# Fitting a nanobody to a BrnT family toxin

How can a binder cover a patch where oily and aromatic side chains lie beside acidic ones? Nonpolar surfaces need close packing, while polar groups need partners to replace the water they lose. The target posing this problem is a BrnT family toxin from Aphanothecaceae, and the binder is a nanobody.

Target sequence: MQIGYDPQKNQKNIVERGLPFDNVIFLNWEQALIRIDDRKDYGEVRYNAFAIGEDGKAYSVTFTIRGDVVWIISFRRARDKERRLYEQRS

Starting nanobody: QVQLVESGGGLVQAGGSLRLSCAASGSTSGIDVMGWYRQAPGKQRELVAVISTDGITMYADSVEGRSTISSDNAKNTVYLQLSSLKPEDTAVYYCNARSALRPLIRGGGNYWGQGTQVTVSS

Folding the sequences together gives this model.
């Protein structure tokens, strides 16, 4: 299993948010809410995930899958609205 | 297809230290996170510490500053050094080994050891 990303985006995310893209490995992907991101035609299928991390905090990840690589496009703390939507599921 | 062998548990007095070990064997090529969780009687299993094959770590607040997780990737083994032990640390400690992104990519796994008892006497 591999994680890929644009190194410049990763560095920007570290500087601006304190969130290295590699840290997605500590999210609870088993319980994540994942939906197709169809807001635009990106030329590939993009996904948005909401997941709780091992630290108990909520996160949002945008990614695509390229072969056997999960390609991280964005990684941030989830907004309160997103958490409420997750909690209303089921 | 992955077996986890835990060792190092036991009885220790408050203020003491223990080192737990967990060796993974079998088809380990997809495993990229290993770590330790614990469960005290009447409580939910909780994180203690995790480490990735790249050395990225995360600790529960309750043990931060009193624990160190490390790995020997050549041996597929992780170690948890616990120090300044308190009676509240009494629990069964479970090793976990997993493929971090298993639900997104076929293959991989999520494996648990049988646990090792740590008992801290006052």
């Amino acid at each position: 299993m591999q994680i890929g990303y644009d190194p410049q985006k990763n560095q920007k995310n570290i500087v601006e948010r304190g969130l290295p893209f590699d840290n997605v490995i500590f999210l609870n992907w088993e319980q994540a809410l994942i939906r197709i991101d169809d807001r635009k035609d990106y030329g590939e299928v993009r996904y948005n995930a909401f997941a709780i991390g091992e630290d108990g905090k909520a996160y949002s990840v945008t990614f695509t899958i390229r072969g056997d690589v999960v390609w991280i496009i964005s990684f941030r703390r989830a907004r309160d609205k997103e958490r409420r939507l997750y909690e209303q599921r089921s | 297809q992955v077996q986890l062998v835990e060792s190092g548990g036991g009885l220790v007095q408050a203020g003491g230290s223990l080192r737990l070990s967990c060796a993974a064997s079998g088809s380990t090529s997809g495993i990229d996170v290993m770590g330790w969780y614990r469960q005290a009687p009447g409580k939910q299993r909780e994180l203690v510490a995790v480490i990735s094959t790249d050395g990225i770590t995360m600790y529960a607040d309750s043990v931060e500053g009193r624990s160190t997780i490390s790995s020997d990737n050549a041996k597929n083994t992780v170690y948890l050094q616990l120090s300044s032990l308190k009676p509240e640390d009494t629990a069964v400690y479970y090793c976990n080994a997993r493929s971090a992104l298993r639900p997104l990519i076929r293959g991989g796994g999520n494996y648990w050891g049988q646990g090792t008892q740590v008992t801290v006497s006052s």

All structures and outcomes here are computed, and none has been confirmed by experiment. Numbering is sequential along each chain, not by an antibody scheme. Substitutions are always in the binder, and each variant is compared with its parent, the best design so far.

## 1. A100V

Problem: A100, in CDR3, rests against target I25. Does A100V weaken or strengthen the predicted grip?

Solution: It weakens it. Valine also reaches target W29, but binder L47, M58 and P103 each lose a contact. The branched side chain may nudge the binder out of place.

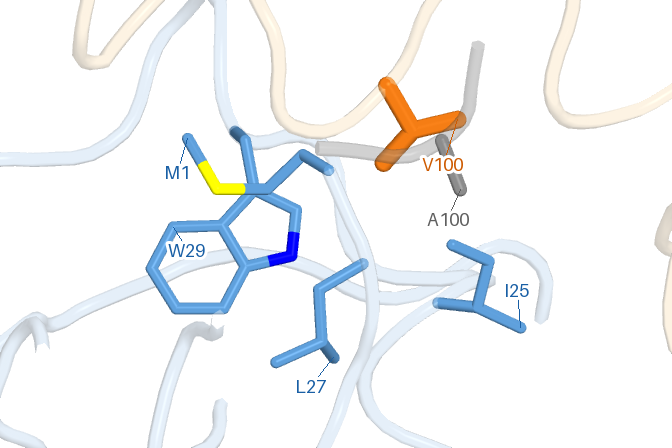
A100V beside target I25 and W29, with the old side chain gray, the new one orange and target residues blue. Dashes in these pictures mark polar contacts in a single prediction; the text follows the consensus of the predictions, so the two can differ.

## 2. D32E/I56A/M58F/I105L

Problem: D32 touches target M1, I56 meets F26, M58 spans F26, E54 and D55, and I105 meets V70. True or false: these substitutions change predicted binding very little.

Solution: False; it deteriorates sharply. No reliable complex emerges, so contacts cannot identify the cause.

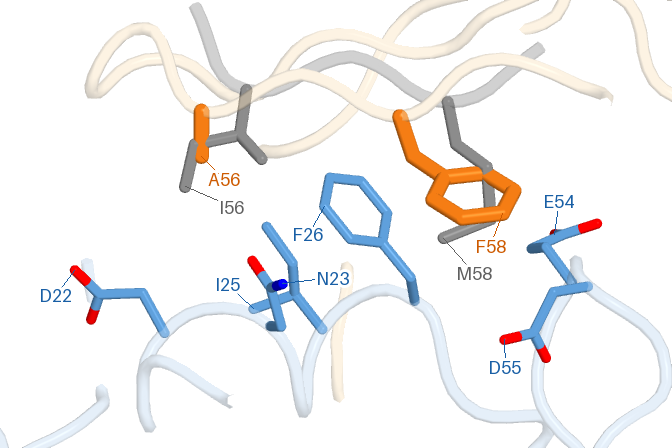
M58F and I56A near target F26, E54 and D55.

## 3. L101F

Problem: L101, in CDR3, lies among target M1, I3, W29 and V70. Does L101F lose or gain predicted affinity?

Solution: It gains a great deal and becomes the parent. Phenylalanine keeps those partners and adds target V24 and I25, probably filling this nonpolar hollow more completely.

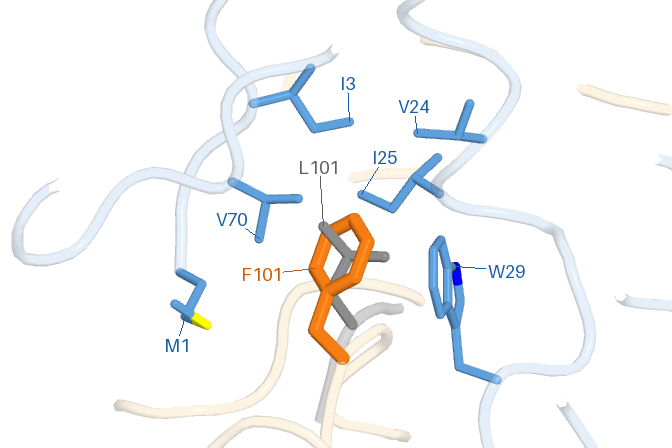
L101F among target M1, I3, V24, I25, W29 and V70.

## 4. D32E

Problem: D32, in CDR1, now only grazes target M1 and I25. Up, down or flat: where does D32E send predicted binding?

Solution: Down. The longer acid hydrogen-bonds to the backbone of target M1, but binder L104 leaves target W29. In this parent, the bond apparently fails to repay the lost packing.

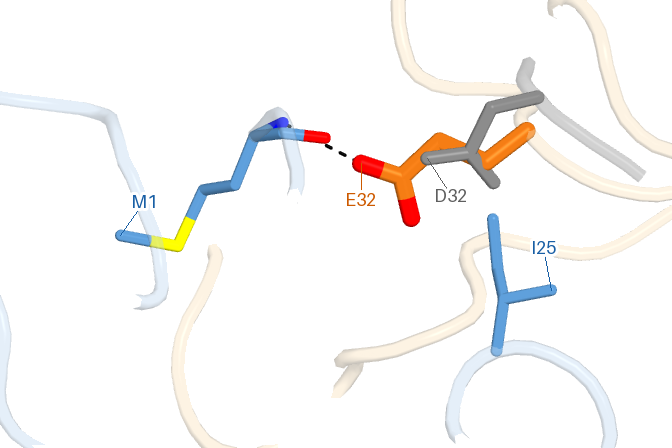
D32E beside target M1 and I25.

## 5. I56A/F101L/I105L/G109V

Problem: I56 touches target D22 and F26, F101 fills the hollow, I105 meets target M1, and G109 has no steady partner. Is this variant expected to bind better or worse?

Solution: Much worse. A56 loses target D22, L101 loses M1, V24 and I25, and L105 only brushes Q2 and D68. Thinner packing in several places probably contributes.

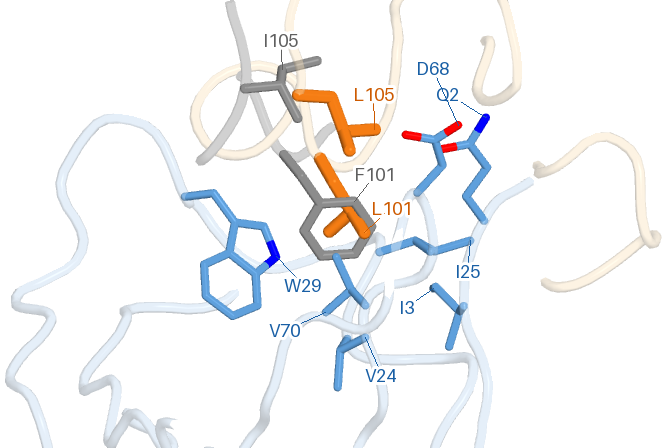
F101L and I105L near target I3, W29, D68 and V70.

## 6. I56G/M58W/L104F/N110D

Problem: I56 and M58 share target F26, L104 lies against target W29 and F63, and N110 is free. Following these substitutions, how does modelled binding compare with the parent's?

Solution: It is far worse, with no dependable placement. Removing one side chain while enlarging two others may spoil the fit.

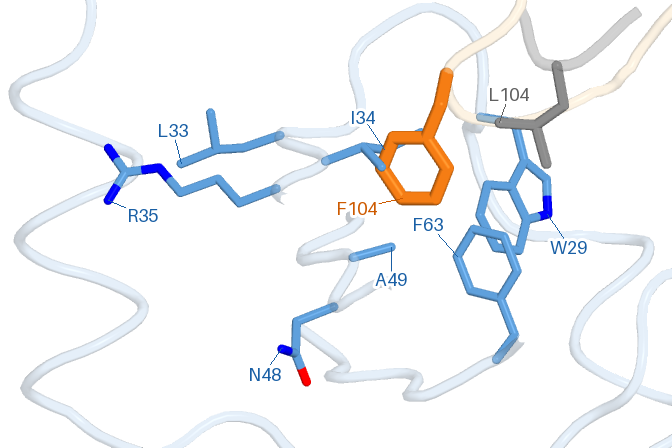
L104F near target W29 and F63, with the variant overlaid on the parent's pose.

## 7. L104R

Problem: L104, in CDR3, contacts target W29 and F63. Does L104R weaken or strengthen the predicted grip?

Solution: It weakens it greatly. Arginine gives up both rings for a salt bridge with target E30, and binder P103 and I105 lose packing too. An ion pair seems a poor substitute for burying leucine here.

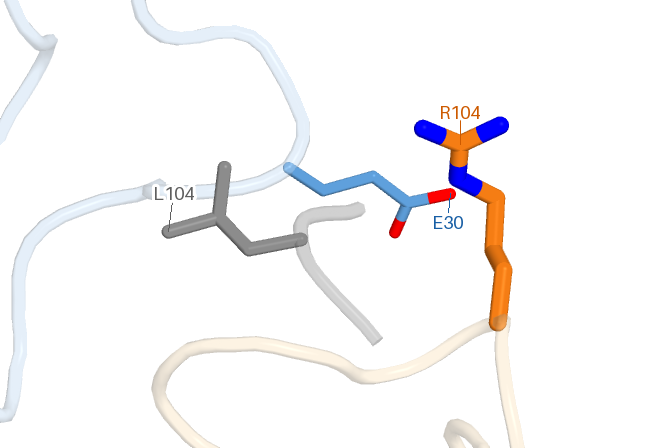
L104R and target E30, with the parent overlaid on the new pose.

## 8. V50I/I56L/P103N/N110K

Problem: V50 and I56 touch target F26, P103 meets target W29 and E30, and N110 is free. True or false: this variant changes predicted binding very little.

Solution: True, and the parent stays. I50 adds target E54, L56 adds N23, N103 bonds to the E30 backbone, and K110 pairs with E30's charge. Losses may offset these gains, including position 103's contact with target W29 and F101's with I25.

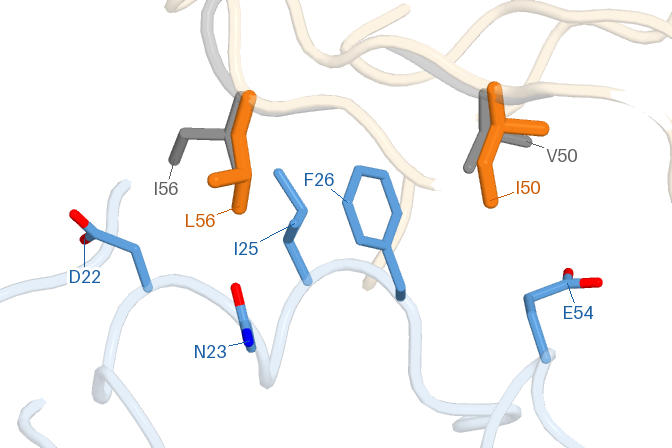
I56L and V50I near target N23, F26 and E54.

## 9. D32Y/V33T/I56Y/F101L

Problem: D32 grazes target M1 and I25, V33 covers target I25 and F26, I56 meets D22 and F26, and F101 fills the hollow. Does this variant lose or gain predicted affinity?

Solution: It loses heavily, and its placement is uncertain. Two bulky tyrosines and a hydroxyl facing nonpolar surface are plausible burdens, though none is tested alone.

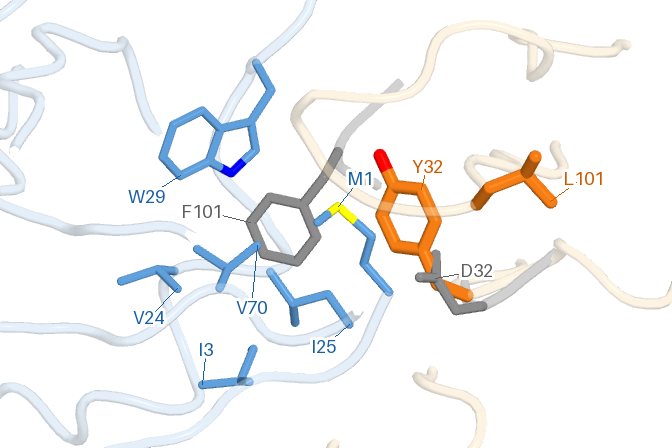
F101L and D32Y near target M1, I25 and W29, overlaid on the parent's pose.

## 10. S52G

Problem: S52, in CDR2, sits against target I25. Up, down or flat: where does S52G send predicted binding?

Solution: Down. Glycine only skims target I25 and F26, and binder D54 ends up near target D22. Lost packing and repulsion between these acids could both matter.

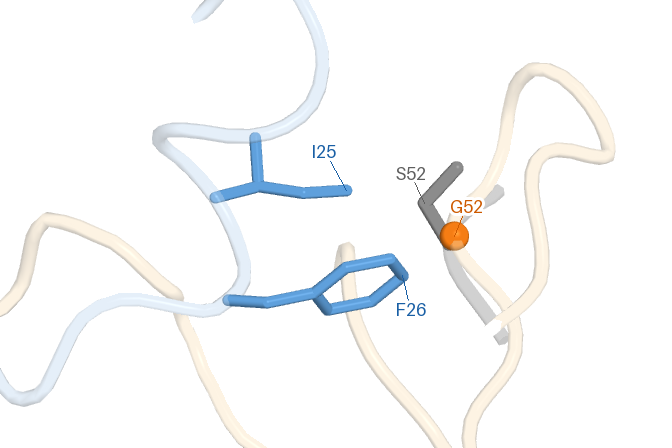
S52G beside target I25 and F26.

## 11. I105F

Problem: I105, in CDR3, touches target M1. Would I105F be expected to bind better or worse than the parent?

Solution: Neither; it is about the same, so isoleucine stays. The ring adds target I65 and V70, and these contacts do not explain why nothing is gained.

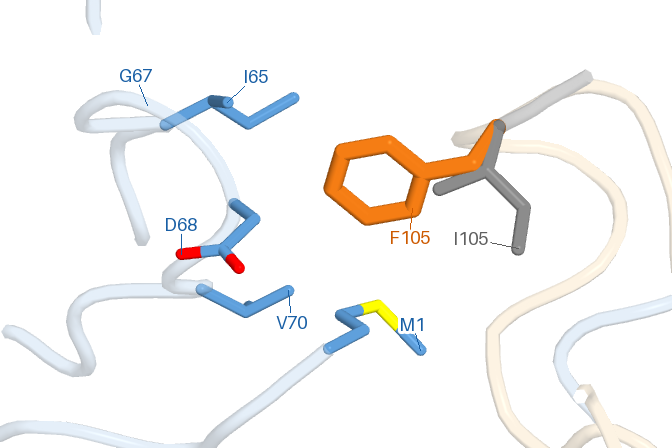
I105F near target M1, I65 and V70.

## 12. I51P/S52D/M58R/L104N

Problem: I51 grazes target F26, S52 meets target I25, M58 touches F26 and E54, and L104 contacts W29 and F63. Following these substitutions, how does modelled binding compare?

Solution: It is far worse, without a credible pose. Polar groups now replace residues that face nonpolar surface, and proline may distort CDR2.

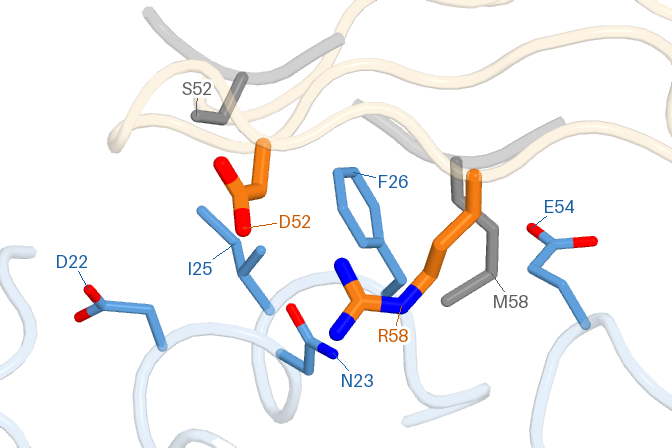
M58R and S52D near target I25, F26 and E54, overlaid on the parent's pose.

## 13. F101L/P103A/R106G/G108A

Problem: F101 fills the hollow, P103 touches target W29 and E30, and R106 and G108 lack steady partners. Do these CDR3 substitutions weaken or strengthen the predicted grip?

Solution: They strengthen it, giving a new parent. L101 contacts target M1, Q2, I3 and I25, A103 keeps proline's partners, and binder L104 regains target V70, although binder R102 loses its salt bridge to target E30. Phenylalanine is therefore dispensable in this setting, perhaps because the altered loop settles differently.

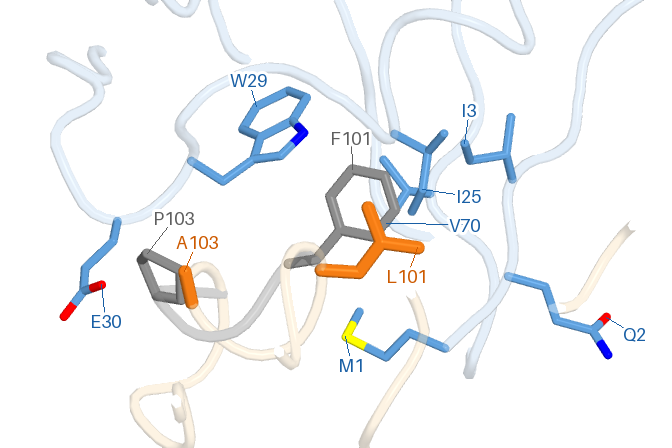
F101L and P103A near target M1, I25, W29 and E30.

## 14. D32R

Problem: D32 now rests against target I25. True or false: D32R changes predicted binding very little.

Solution: False; it deteriorates severely, leaving no trustworthy pose. A long, positive side chain may suit the space near the target's amino terminus poorly.

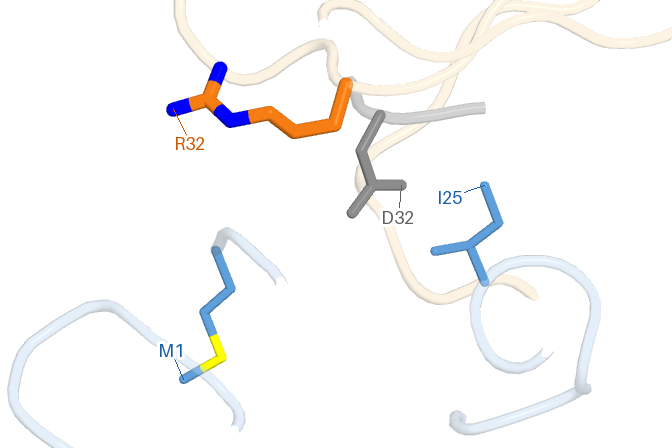
D32R near target M1 and I25.

## 15. I51R/I56W/A100D/N110T

Problem: I56 touches target D22 and F26. I51 just reaches target F26, A100 skims I25 and W29, and N110 brushes E30. Does this variant lose or gain predicted affinity?

Solution: It loses a great deal, and no convincing complex forms. Charges at 51 and 100 or bulk at 56 could be responsible.

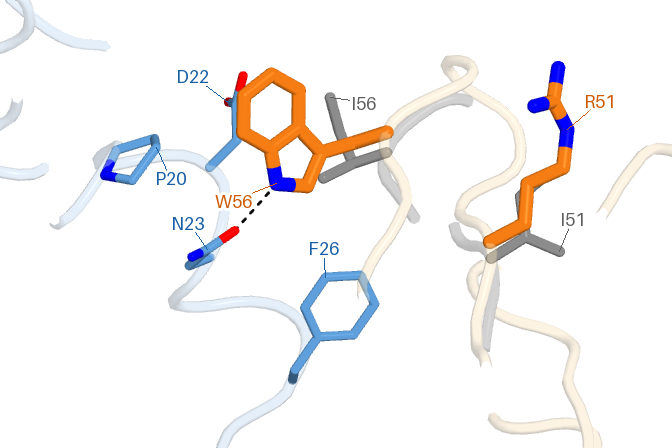
I56W and I51R near target D22, N23 and F26.

## 16. D32E/I56N/A103V/G107E

Problem: D32 meets target I25, I56 touches D22 and F26, A103 contacts W29 and E30, and G107 is free. Up, down or flat: where does this variant send predicted binding?

Solution: Up, and it becomes the parent. N56 hydrogen-bonds to target N23 and the D22 backbone while keeping F26. E32 bonds to the target M1 backbone, V103 keeps its partners, and binder R98 gains a bond to the target F26 backbone. Adding polar bonds while preserving most packing may explain the gain, but no substitution can take sole credit; D32E alone hurt an earlier parent.

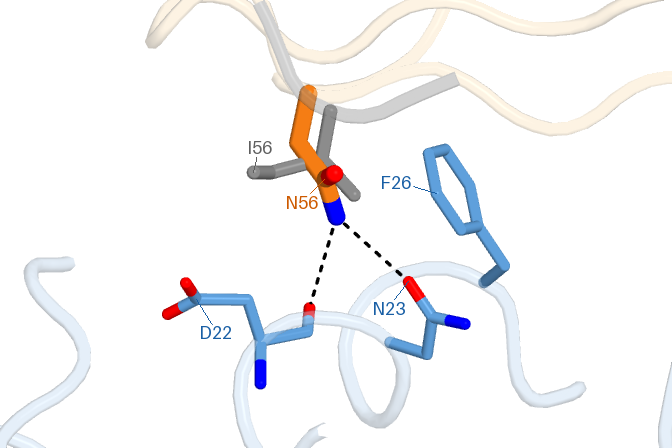
I56N beside target D22, N23 and F26.

## 17. I51T/V103A/L104Y/I105L

Problem: I51 grazes target F26, V103 touches W29 and E30, L104 contacts W29, F63 and V70, and I105 meets M1. Is this variant expected to bind better or worse?

Solution: Worse. Y104 trades leucine's partners for target I65, A103 loses E30, and L105 loses steady contact. The hydrogen bonds from binder E32 and N56 also vanish, suggesting a wider shift.

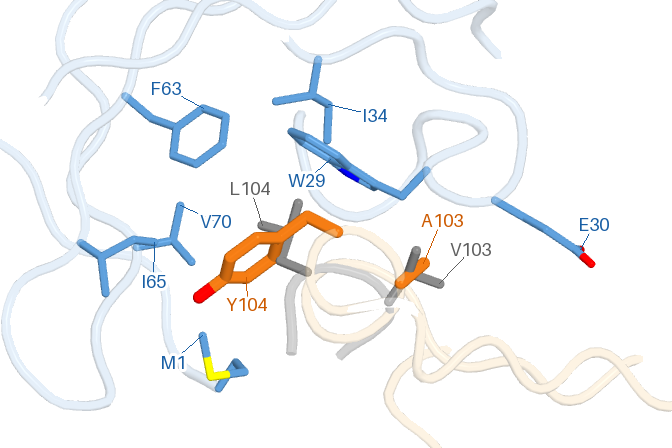
L104Y and V103A near target W29, E30, F63 and I65.

## 18. S52E/D54R/M58I/R98L

Problem: S52 and M58 flank target F26, binder D54 brushes target Q2, and R98 holds target E54 and the F26 backbone. Following these substitutions, how does modelled binding compare?

Solution: It is far worse, and the binder moves. E52 and I58 land on target I36, L98 meets target Y47 and I65, and R54 approaches the like-charged target R35. Losing R98's polar bonds may help dislodge the original pose.

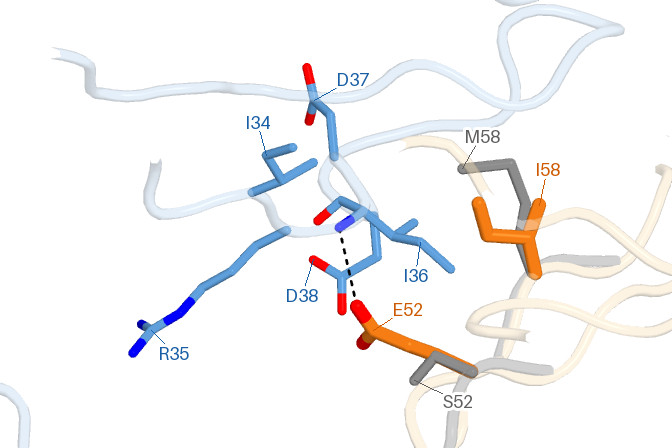
M58I and S52E near target I36 and D38, with the parent overlaid on the new pose.

## 19. E32R/V50I/V103F/N110K

Problem: E32 bonds to the target M1 backbone, V50 touches target F26, V103 meets W29 and E30, and N110 bonds to E30. Do these substitutions weaken or strengthen the predicted grip?

Solution: They weaken it drastically, and the pose is unresolved. Arginine at 32 is a suspect, given its earlier effect alone, though F103 could also crowd the loop.

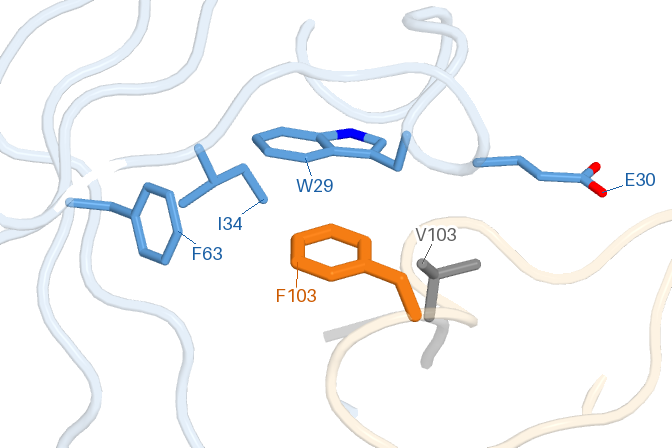
V103F near target W29 and E30.

## What this target wants

The best design is variant 16, which differs from the start by D32E/I56N/P103V/R106G/G107E/G108A. It is predicted to bind far better, with a confidently modelled interface.

Final nanobody: QVQLVESGGGLVQAGGSLRLSCAASGSTSGIEVMGWYRQAPGKQRELVAVISTDGNTMYADSVEGRSTISSDNAKNTVYLQLSSLKPEDTAVYYCNARSALRVLIGEAGNYWGQGTQVTVSS

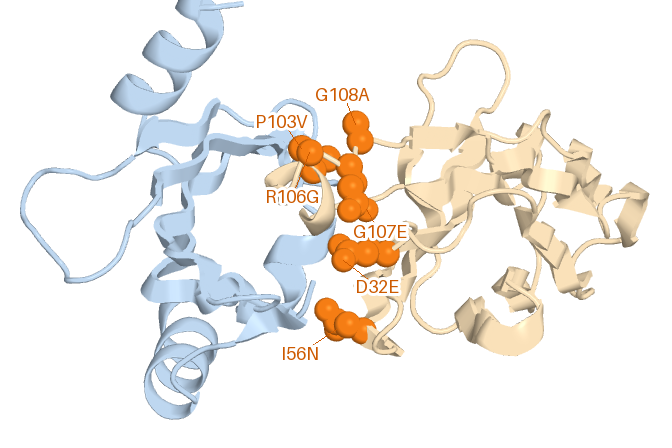
The final complex, with the target pale blue, the binder pale orange and changed side chains as orange spheres.

The predictions favor nonpolar CDR3 side chains around target W29: leucine at 101 (or phenylalanine, depending on the loop), valine at 103 and leucine at 104, with isoleucine at 105 reaching target M1. Every variant replacing L104 fares worse. Binder V33, V50, S52, M58 and a small A100 cover target I25 and F26.

Around this packing, the favored design places matched polar groups. Binder Y37 and R98 hold target E54, N56 bonds to target D22 and N23, E32 reaches the M1 backbone, and N110 meets E30. Several of these arrive together, so their separate worth is uncertain.

The predictions argue against arginine at 32 or 104, valine at 100 and glycine at 52, and against trading nonpolar packing for a new salt bridge.